Nanobody design against the nucleoid-associated protein IAA97_09590

The surface that this nanobody (VHH) covered was a largely hydrophobic patch, formed by helices, a strand and adjoining loops, that also included an aspartate. It belonged to the nucleoid-associated protein IAA97_09590 from Candidatus Ornithospirochaeta. All structures described here, and every gain, loss or lack of change in binding, were computed rather than measured.

Target sequence: MFPNMNPFELMKTMGSIQSQMKTIKEELSKITATGSAGAGLVEATVNGEFMVQKITISDSAMAMNDKGAIEVLTASAINDAINKVKEKTEERSRELLQEIQRKN

Starting binder: QVQLVETGGGLVQPGGSLRLSCAASGFTFSDNSMGWARQVPGKGLEWVSYISKDGNIVYQDSVKGRFTISRDNAKSTVYLQMNSLKPEDTAVYYCATIGYFYSGNIPGISWGQGTQVTVSS

Structure prediction before any mutation:
């Protein structure tokens, strides 16, 4: 909040903050992380909006011929990717907030 | 509580053999796929072999023909017979089970504490 600004300065500052928030959302959505399960049997890539972008099931995992194991490995790889992207987005969010605070 | 306890590691000369055992408890062993992974110094964890609940077996290319995985459902134990060992096989070997673990039935892999295998002249 900027209680000491005149109305014109306040409008410009609010517009700049809104633009920075849009940029932050766009940056976070482009962050990805790849998770793994079974020490490389299945991998998954997830972005900062927690959308799954790719799943890779190895030929060896398929050769196990165990549908239940594939389901567990896939879910585990996705969860691992989600945890990793959470760490990346938290770190980037802190950096961006510090940049905003420094400019203000 | 899922527990996996590996034994049988040690120091062996190149060309030698070791047999790893993994005793399992805290889950229905016969319903779960079991396997082995290893952590080579300076590298991440890599899978070595898996055996499904129905007996289907897969091996990492680098160990095919040298390693044999097996399971004994009556003893809740999975084994890894390692023959013709090479210095490149030096690693901490972890037993693994694929299933639903921890509070909340989280899908995943449960790991043992590991056993050191060292292949050196």
């Amino acid at each position: 909040m900027f209680p000491n600004m005149n109305p014109f300065e306040l409008m410009k500052t609010m517009g700049s903050i809104q633009s920075q928030m849009k940029t932050i959302k766009e940056e976070l959505s482009k962050i990805t992380a790849t998770g793994s399960a079974g020490a490389g049997l299945v991998e998954a890539t997830v972005n900062g909006e927690f959308m799954v972008q790719k799943i890779t099931i190895s030929d060896s995992a398929m050769a196990m011929n165990d549908k239940g194991a594939i389901e567990v490995l896939t879910a585990s790889a996705i969860n691992d990717a989600i945890n990793k992207v959470k760490e990346k987005t938290e770190e980037r969010s802190r950096e961006l907030l510090q940049e905003i605070q420094r400019k203000n | 509580q899922v527990q996996l306890v590996e034994t049988g590691g040690g120091l062996v000369q190149p060309g030698g053999s070791l047999r790893l055992s993994c005793a399992a408890s805290g889950f229905t062993f016969s319903d779960n796929s079991m396997g082995w992974a290893r952590q080579v110094p300076g590298k991440g964890l890599e899978w070595v072999s898996y055996i499904s609940k129905d007996g289907n077996i897969v091996y990492q290319d680098s160990v095919k023909g040298r390693f044999t995985i097996s399971r004994d459902n009556a003893k809740s134990t999975v084994y890894l017979q390692m023959n013709s060992l090479k210095p490149e096989d030096t690693a901490v070997y972890y037993c693994a089970t694929i299933g639903y673990f921890y509070s909340g039935n989280i899908p995943g892999i449960s790991w043992g504490q590991g056993t050191q295998v060292t292949v050196s002249s």

Residues were numbered sequentially along each chain, without an antibody numbering scheme. At the start, the binder's framework residues L45 and W47 lay against the target loop around A39. Its CDR2 covered target M64, its CDR1 residue S33 hydrogen-bonded to target D66, and its CDR3 rested on the target helix carrying A69, V72 and L73. Each variant was made from the best design so far, called the current lead.

Adding Y50I to the starting binder was predicted to make binding weaker. In CDR2, the tyrosine had hydrogen-bonded to the backbone of target G38 and touched target G38, L41 and M64. Isoleucine kept the contacts with L41 and M64 but, being shorter and without a hydroxyl, lost G38. A new hydrogen bond from binder Y100 to target E71 apparently did not compensate, and Y50 stayed.

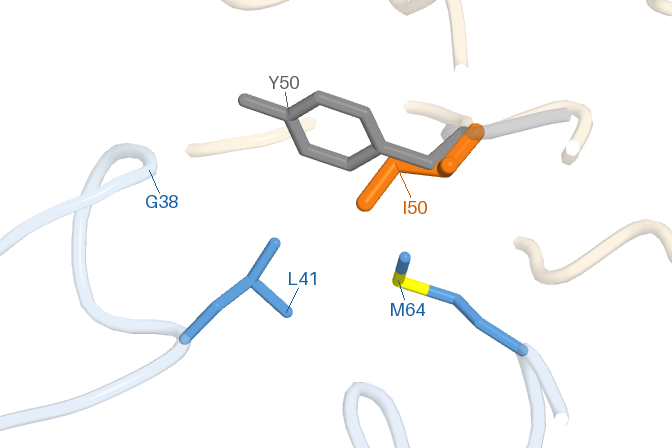
Y50I beside target G38, L41 and M64, with the old side chain in gray, the new one in orange and the target's residues in blue. In every panel, a dashed line is a polar contact in that particular model; the description keeps to bonds found in a majority of the models.

Where D54E, N56G and V58W were made together in CDR2, the binder's predicted affinity climbed. The tryptophan lay against target A63 and M64, probably covering them more fully than valine had. Binder W47 also traded its backbone hydrogen bond with target A39 for one to the backbone of target G38, and reached M64. The gain came even though G56 gave up the asparagine's hydrogen bond to the target M64 backbone and E54 brought a negative charge near target D66. This variant alone could not apportion the credit, and all three mutations passed into the current lead.

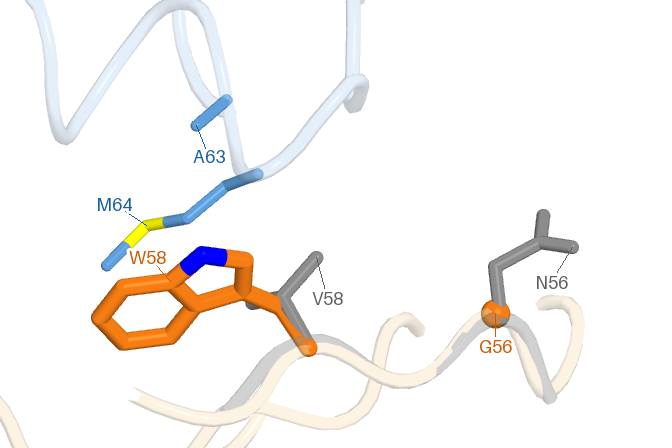
V58W and N56G near target A63 and M64, with the old binder laid onto the new pose.

Versus the current lead, I98W bound worse in the model. This CDR3 isoleucine had sat against target A69, V72 and L73. Tryptophan kept V72 and L73 but lost A69, and binder W111 came away from target A39, suggesting that the large, flat ring fitted the helix surface less well. The mutation was dropped.

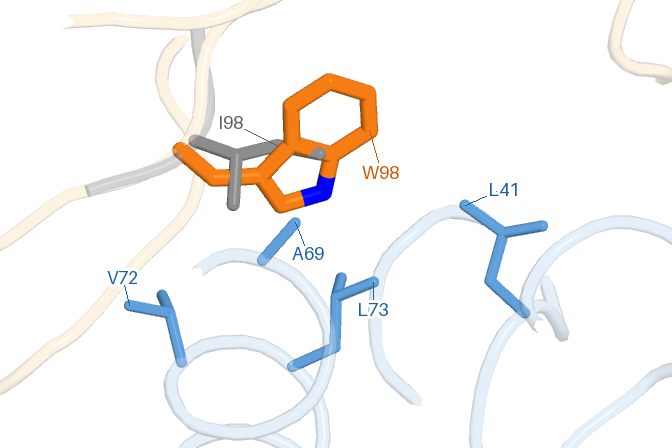
I98W among target L41, A69, V72 and L73.

Swapping in I98T gave what was predicted to be a weaker binder. Threonine only grazed target A69, V72 and L73, where isoleucine had made firm contact. It is branched like isoleucine but smaller and polar, probably a poor match for these nonpolar side chains, and I98 was retained.

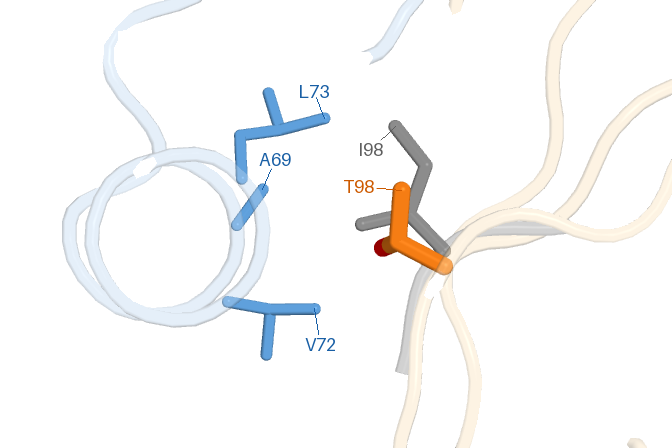
I98T facing target A69, V72 and L73.

With M34F, the binder was expected to bind the target much as before. Neither methionine nor phenylalanine at this CDR1 position made lasting contact with the target, consistent with a side chain that usually points into the nanobody core. The current lead was unchanged.

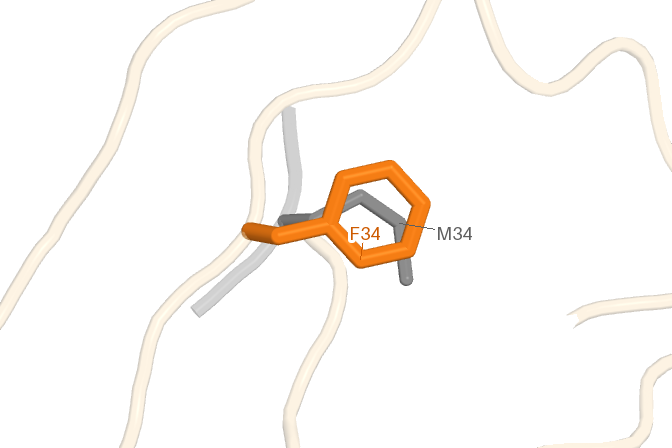
M34F, with no target residue close enough to be drawn.

Adding Y50R in CDR2 with I98L and Y100A in CDR3 was predicted to make binding far weaker. In the current lead, Y50 touched target M64 and hydrogen-bonded to target D66, whereas arginine bonded to target S60 in a shifted pose. Binder L98 lost the isoleucine's hold on target A69, V72 and L73, and binder A100 scarcely reached V72, although binder F101 moved against target V72 and A75. Losing established hydrophobic contacts plausibly outweighed the new interactions, but no single mutation could be blamed. None was kept.

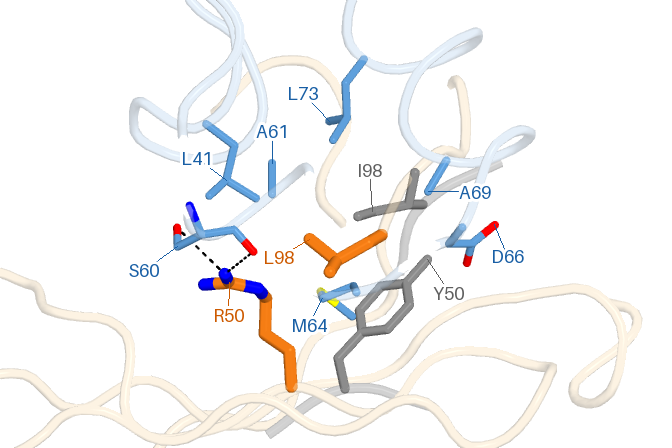
Y50R and I98L with target L41, S60, A61, M64, D66, A69 and L73.

Where G99N was made in CDR3, computed affinity was roughly preserved. Both glycine and asparagine only brushed target V72. Next door, binder Y100 left V72 to touch target G68 and hydrogen-bond to target D66, while binder I98 lost target L73. These gains and losses may have cancelled, and the mutation was not carried forward.

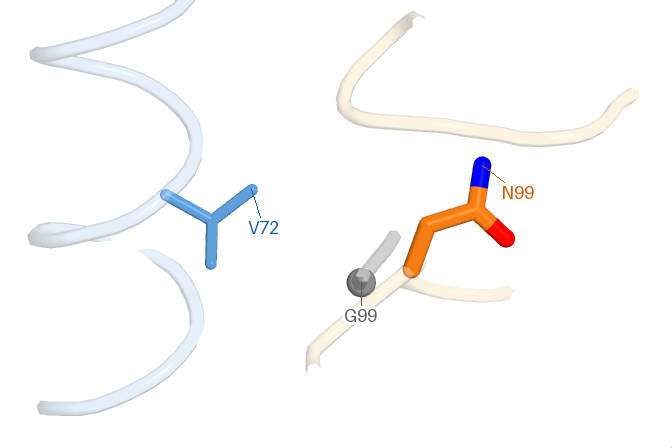
G99N next to target V72.

Versus the current lead, the reversion W58V was predicted to bind worse. Valine still touched target A63 and M64, but binder W47 lost M64 and binder Y50 lost its hydrogen bond to target D66. Because binder E54 and G56 remained, this variant isolated a contribution from the tryptophan, perhaps partly through holding its aromatic neighbors against the target. W58 stayed.

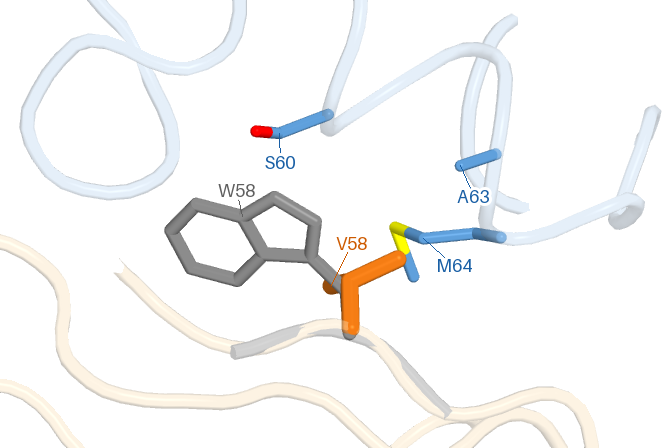
W58V near target S60, A63 and M64, with the old binder laid onto the new pose.

Swapping in W58V along with the CDR3 mutations G104D and I106G left a weaker binder in the model. Valine again touched target A63 and M64, while binder W47 lost target G38 and M64 and picked up S60. Binder position 104 had no lasting target contact before or after, and G106 gained only a glancing one with target N79. The reversion could have accounted for the decline, which the CDR3 changes did not rescue, and the set was discarded.

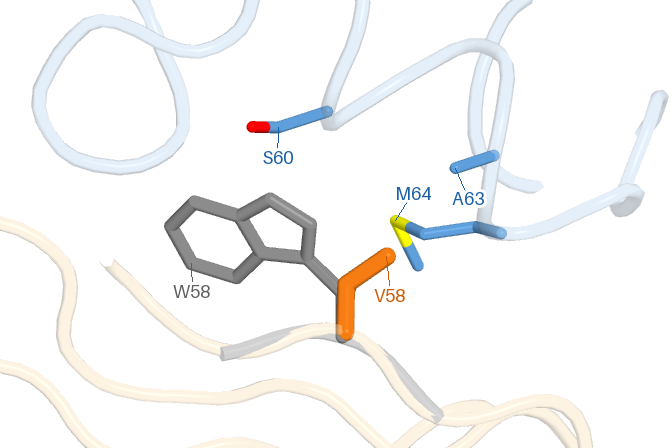
W58V in the triple variant, near target S60, A63 and M64, with the old binder laid onto the new pose.

With S52L in CDR2 and P107N and I109R in CDR3, the binder was expected to bind the target far less avidly. Binder S52 had rested on target D66, P107 on target V72, and I109 lightly on target G38. The variant could not be placed reliably on the target, so there were no new contacts to interpret. A leucine beside a carboxylate, or polar groups facing nonpolar surface, were possible causes that could not be separated. The current lead stood.

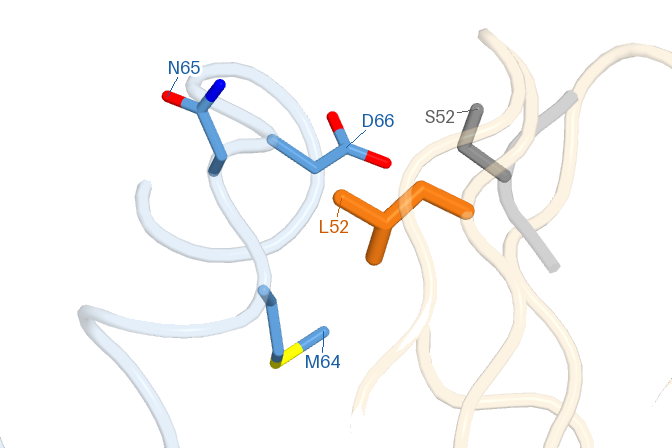
S52L beside target M64, N65 and D66.

Adding S33T in CDR1 was predicted to make binding much weaker. Threonine kept the serine's hydrogen bond to target D66, yet binder Y50 lost both its hydrogen bond and its packing with D66, and binder W47 lost target M64. The extra methyl group may have disturbed the fit around the aspartate, at a cost to the neighboring contacts. The mutation was rejected.

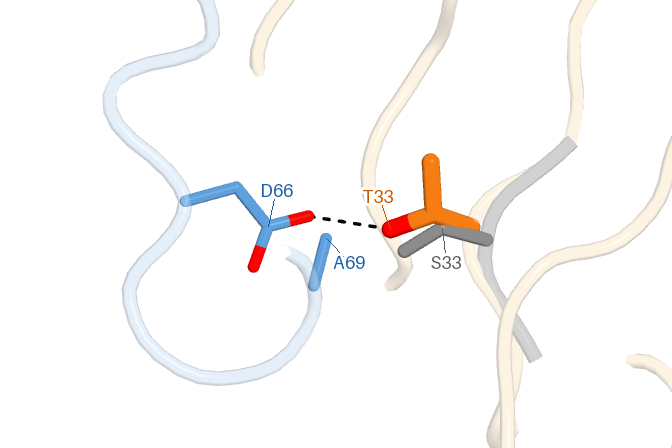
S33T with target D66 and A69.

Where S33N, Y50W and P107V were made, one in each CDR, predicted affinity fell steeply. Binder S33 and Y50 had both hydrogen-bonded to target D66, and binder P107 had touched target V72. No trustworthy bound arrangement emerged for the variant. Enlarging both side chains beside the aspartate might have crowded it, but there were no contacts to confirm this, and none of the mutations was kept.

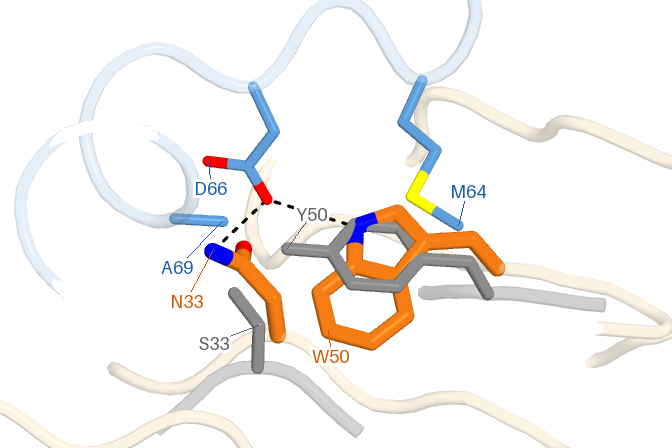
Y50W and S33N with target M64, D66 and A69.

Versus the current lead, I109V bound better in the model. Isoleucine at this CDR3 position had only skimmed target G38, whereas the shorter valine settled against it. Glycine has no side chain, so removing a methylene from its partner may have allowed a snugger approach to the target backbone. I109V joined the current lead.

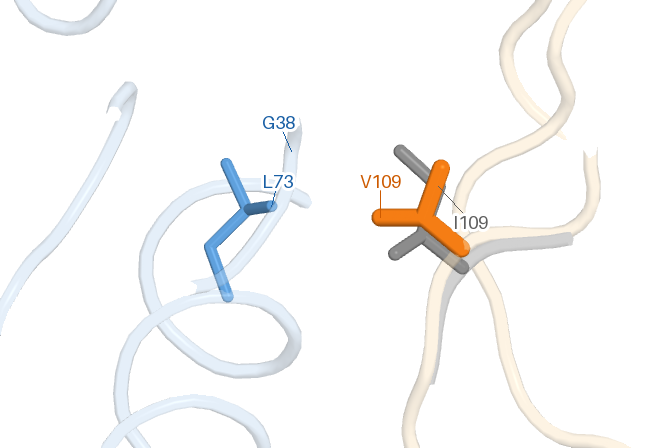
I109V beside target G38 and L73.

Swapping in W58Y left predicted binding about level with the current lead. The tryptophan at this stage touched target S60, A63 and M64, and tyrosine retained A63 and M64. Taken with the valine reversion, this suggested that a broad aromatic face mattered more than the particular ring. W58 was left in place.

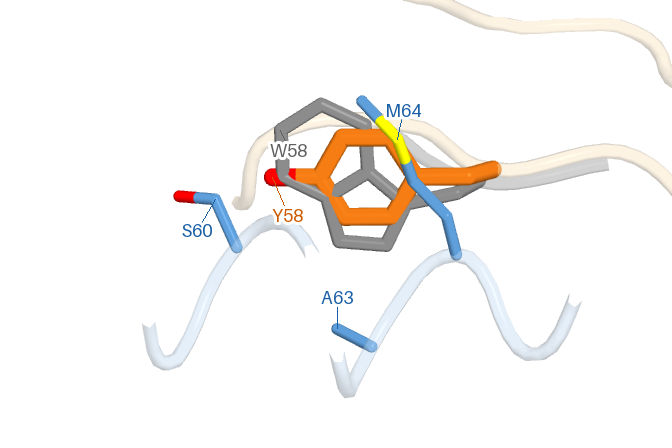
W58Y against target S60, A63 and M64.

With P107S, the binder was expected to hold the target less avidly. The CDR3 proline had lain against target V72 and A75, while serine made only faint contact with target V72 and S76. The loss of the nonpolar ring, and perhaps of the stiffness it gave the loop, was a likely explanation. P107 stayed.

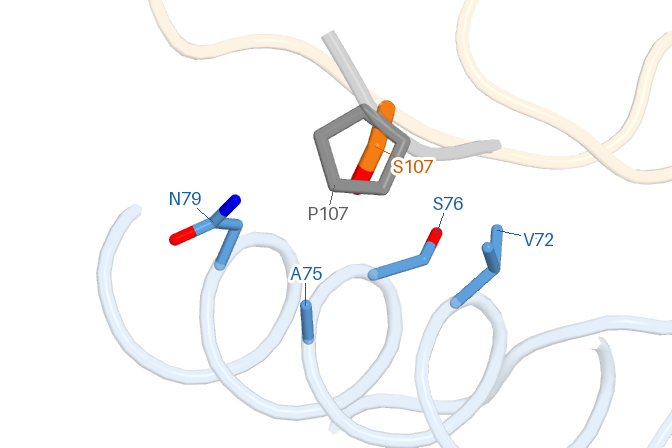
P107S near target V72, A75, S76 and N79.

Adding S33P to the binder was predicted to make binding tighter. Proline gave up the serine's hydrogen bond to target D66 and hardly touched that residue, while binder E54 no longer sat close to the aspartate's like charge. Less repulsion or a better-set CDR1 might have helped, though that charge pairing had also vanished in variants that did not improve, so the contacts did not fully explain the gain. Since threonine had kept the hydrogen bond and fared far worse, that bond did not appear to decide the outcome here. S33P entered the current lead.

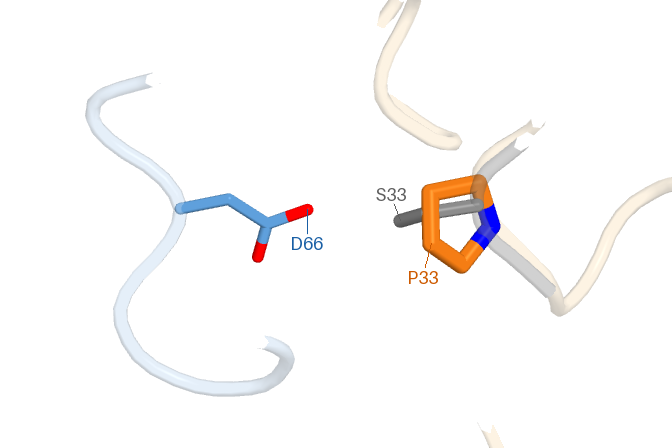
S33P next to target D66.

Where M34F was made again, now beside binder P33, computed affinity was essentially preserved. As before, neither side chain had a lasting contact with the target, and the mutation was not adopted.

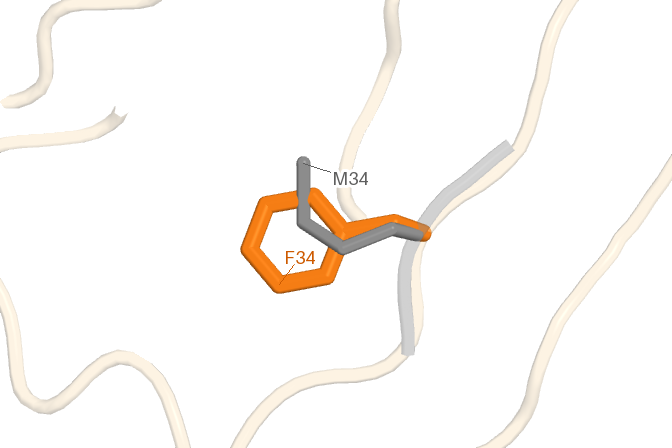
M34F, again with no target residue near enough to be drawn.

The best design overall carried S33P, D54E, N56G, V58W and I109V. It was predicted to bind far better than the starting binder, and its interface was modelled with confidence.

Final binder: QVQLVETGGGLVQPGGSLRLSCAASGFTFSDNPMGWARQVPGKGLEWVSYISKEGGIWYQDSVKGRFTISRDNAKSTVYLQMNSLKPEDTAVYYCATIGYFYSGNIPGVSWGQGTQVTVSS

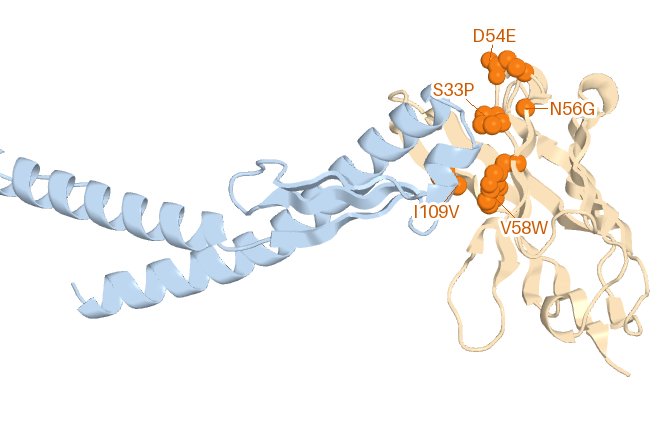
The whole final complex, with the target in pale blue, the binder in pale orange and the side chains that differ from the start as orange spheres.

The predictions favored a binder that covered target M64 with aromatic side chains. Binder W47 spanned target G38, L41 and M64 and hydrogen-bonded to the G38 backbone, while binder Y50 offered a ring to M64 and a hydroxyl to target D66. Binder position 58 did best with tryptophan or tyrosine over target A63 and M64. Along the target helix from A69 to S76, the predictions favored nonpolar side chains of moderate size, with isoleucine at binder position 98 and proline at 107, accompanied by binder Y100 on target V72. The target loop at G38 and A39 was met by binder L45, W111 and a compact valine at 109. Beside target D66, proline was the preferred residue among those tried at binder position 33.

The predictions disfavored threonine at binder position 33, isoleucine at 50, valine at 58, serine at 107, and either bulky tryptophan or small, polar threonine at 98. The combinations that altered both the residues around target D66 and the binder's CDR3 contacts all fared very poorly, while M34F and G99N offered no predicted benefit.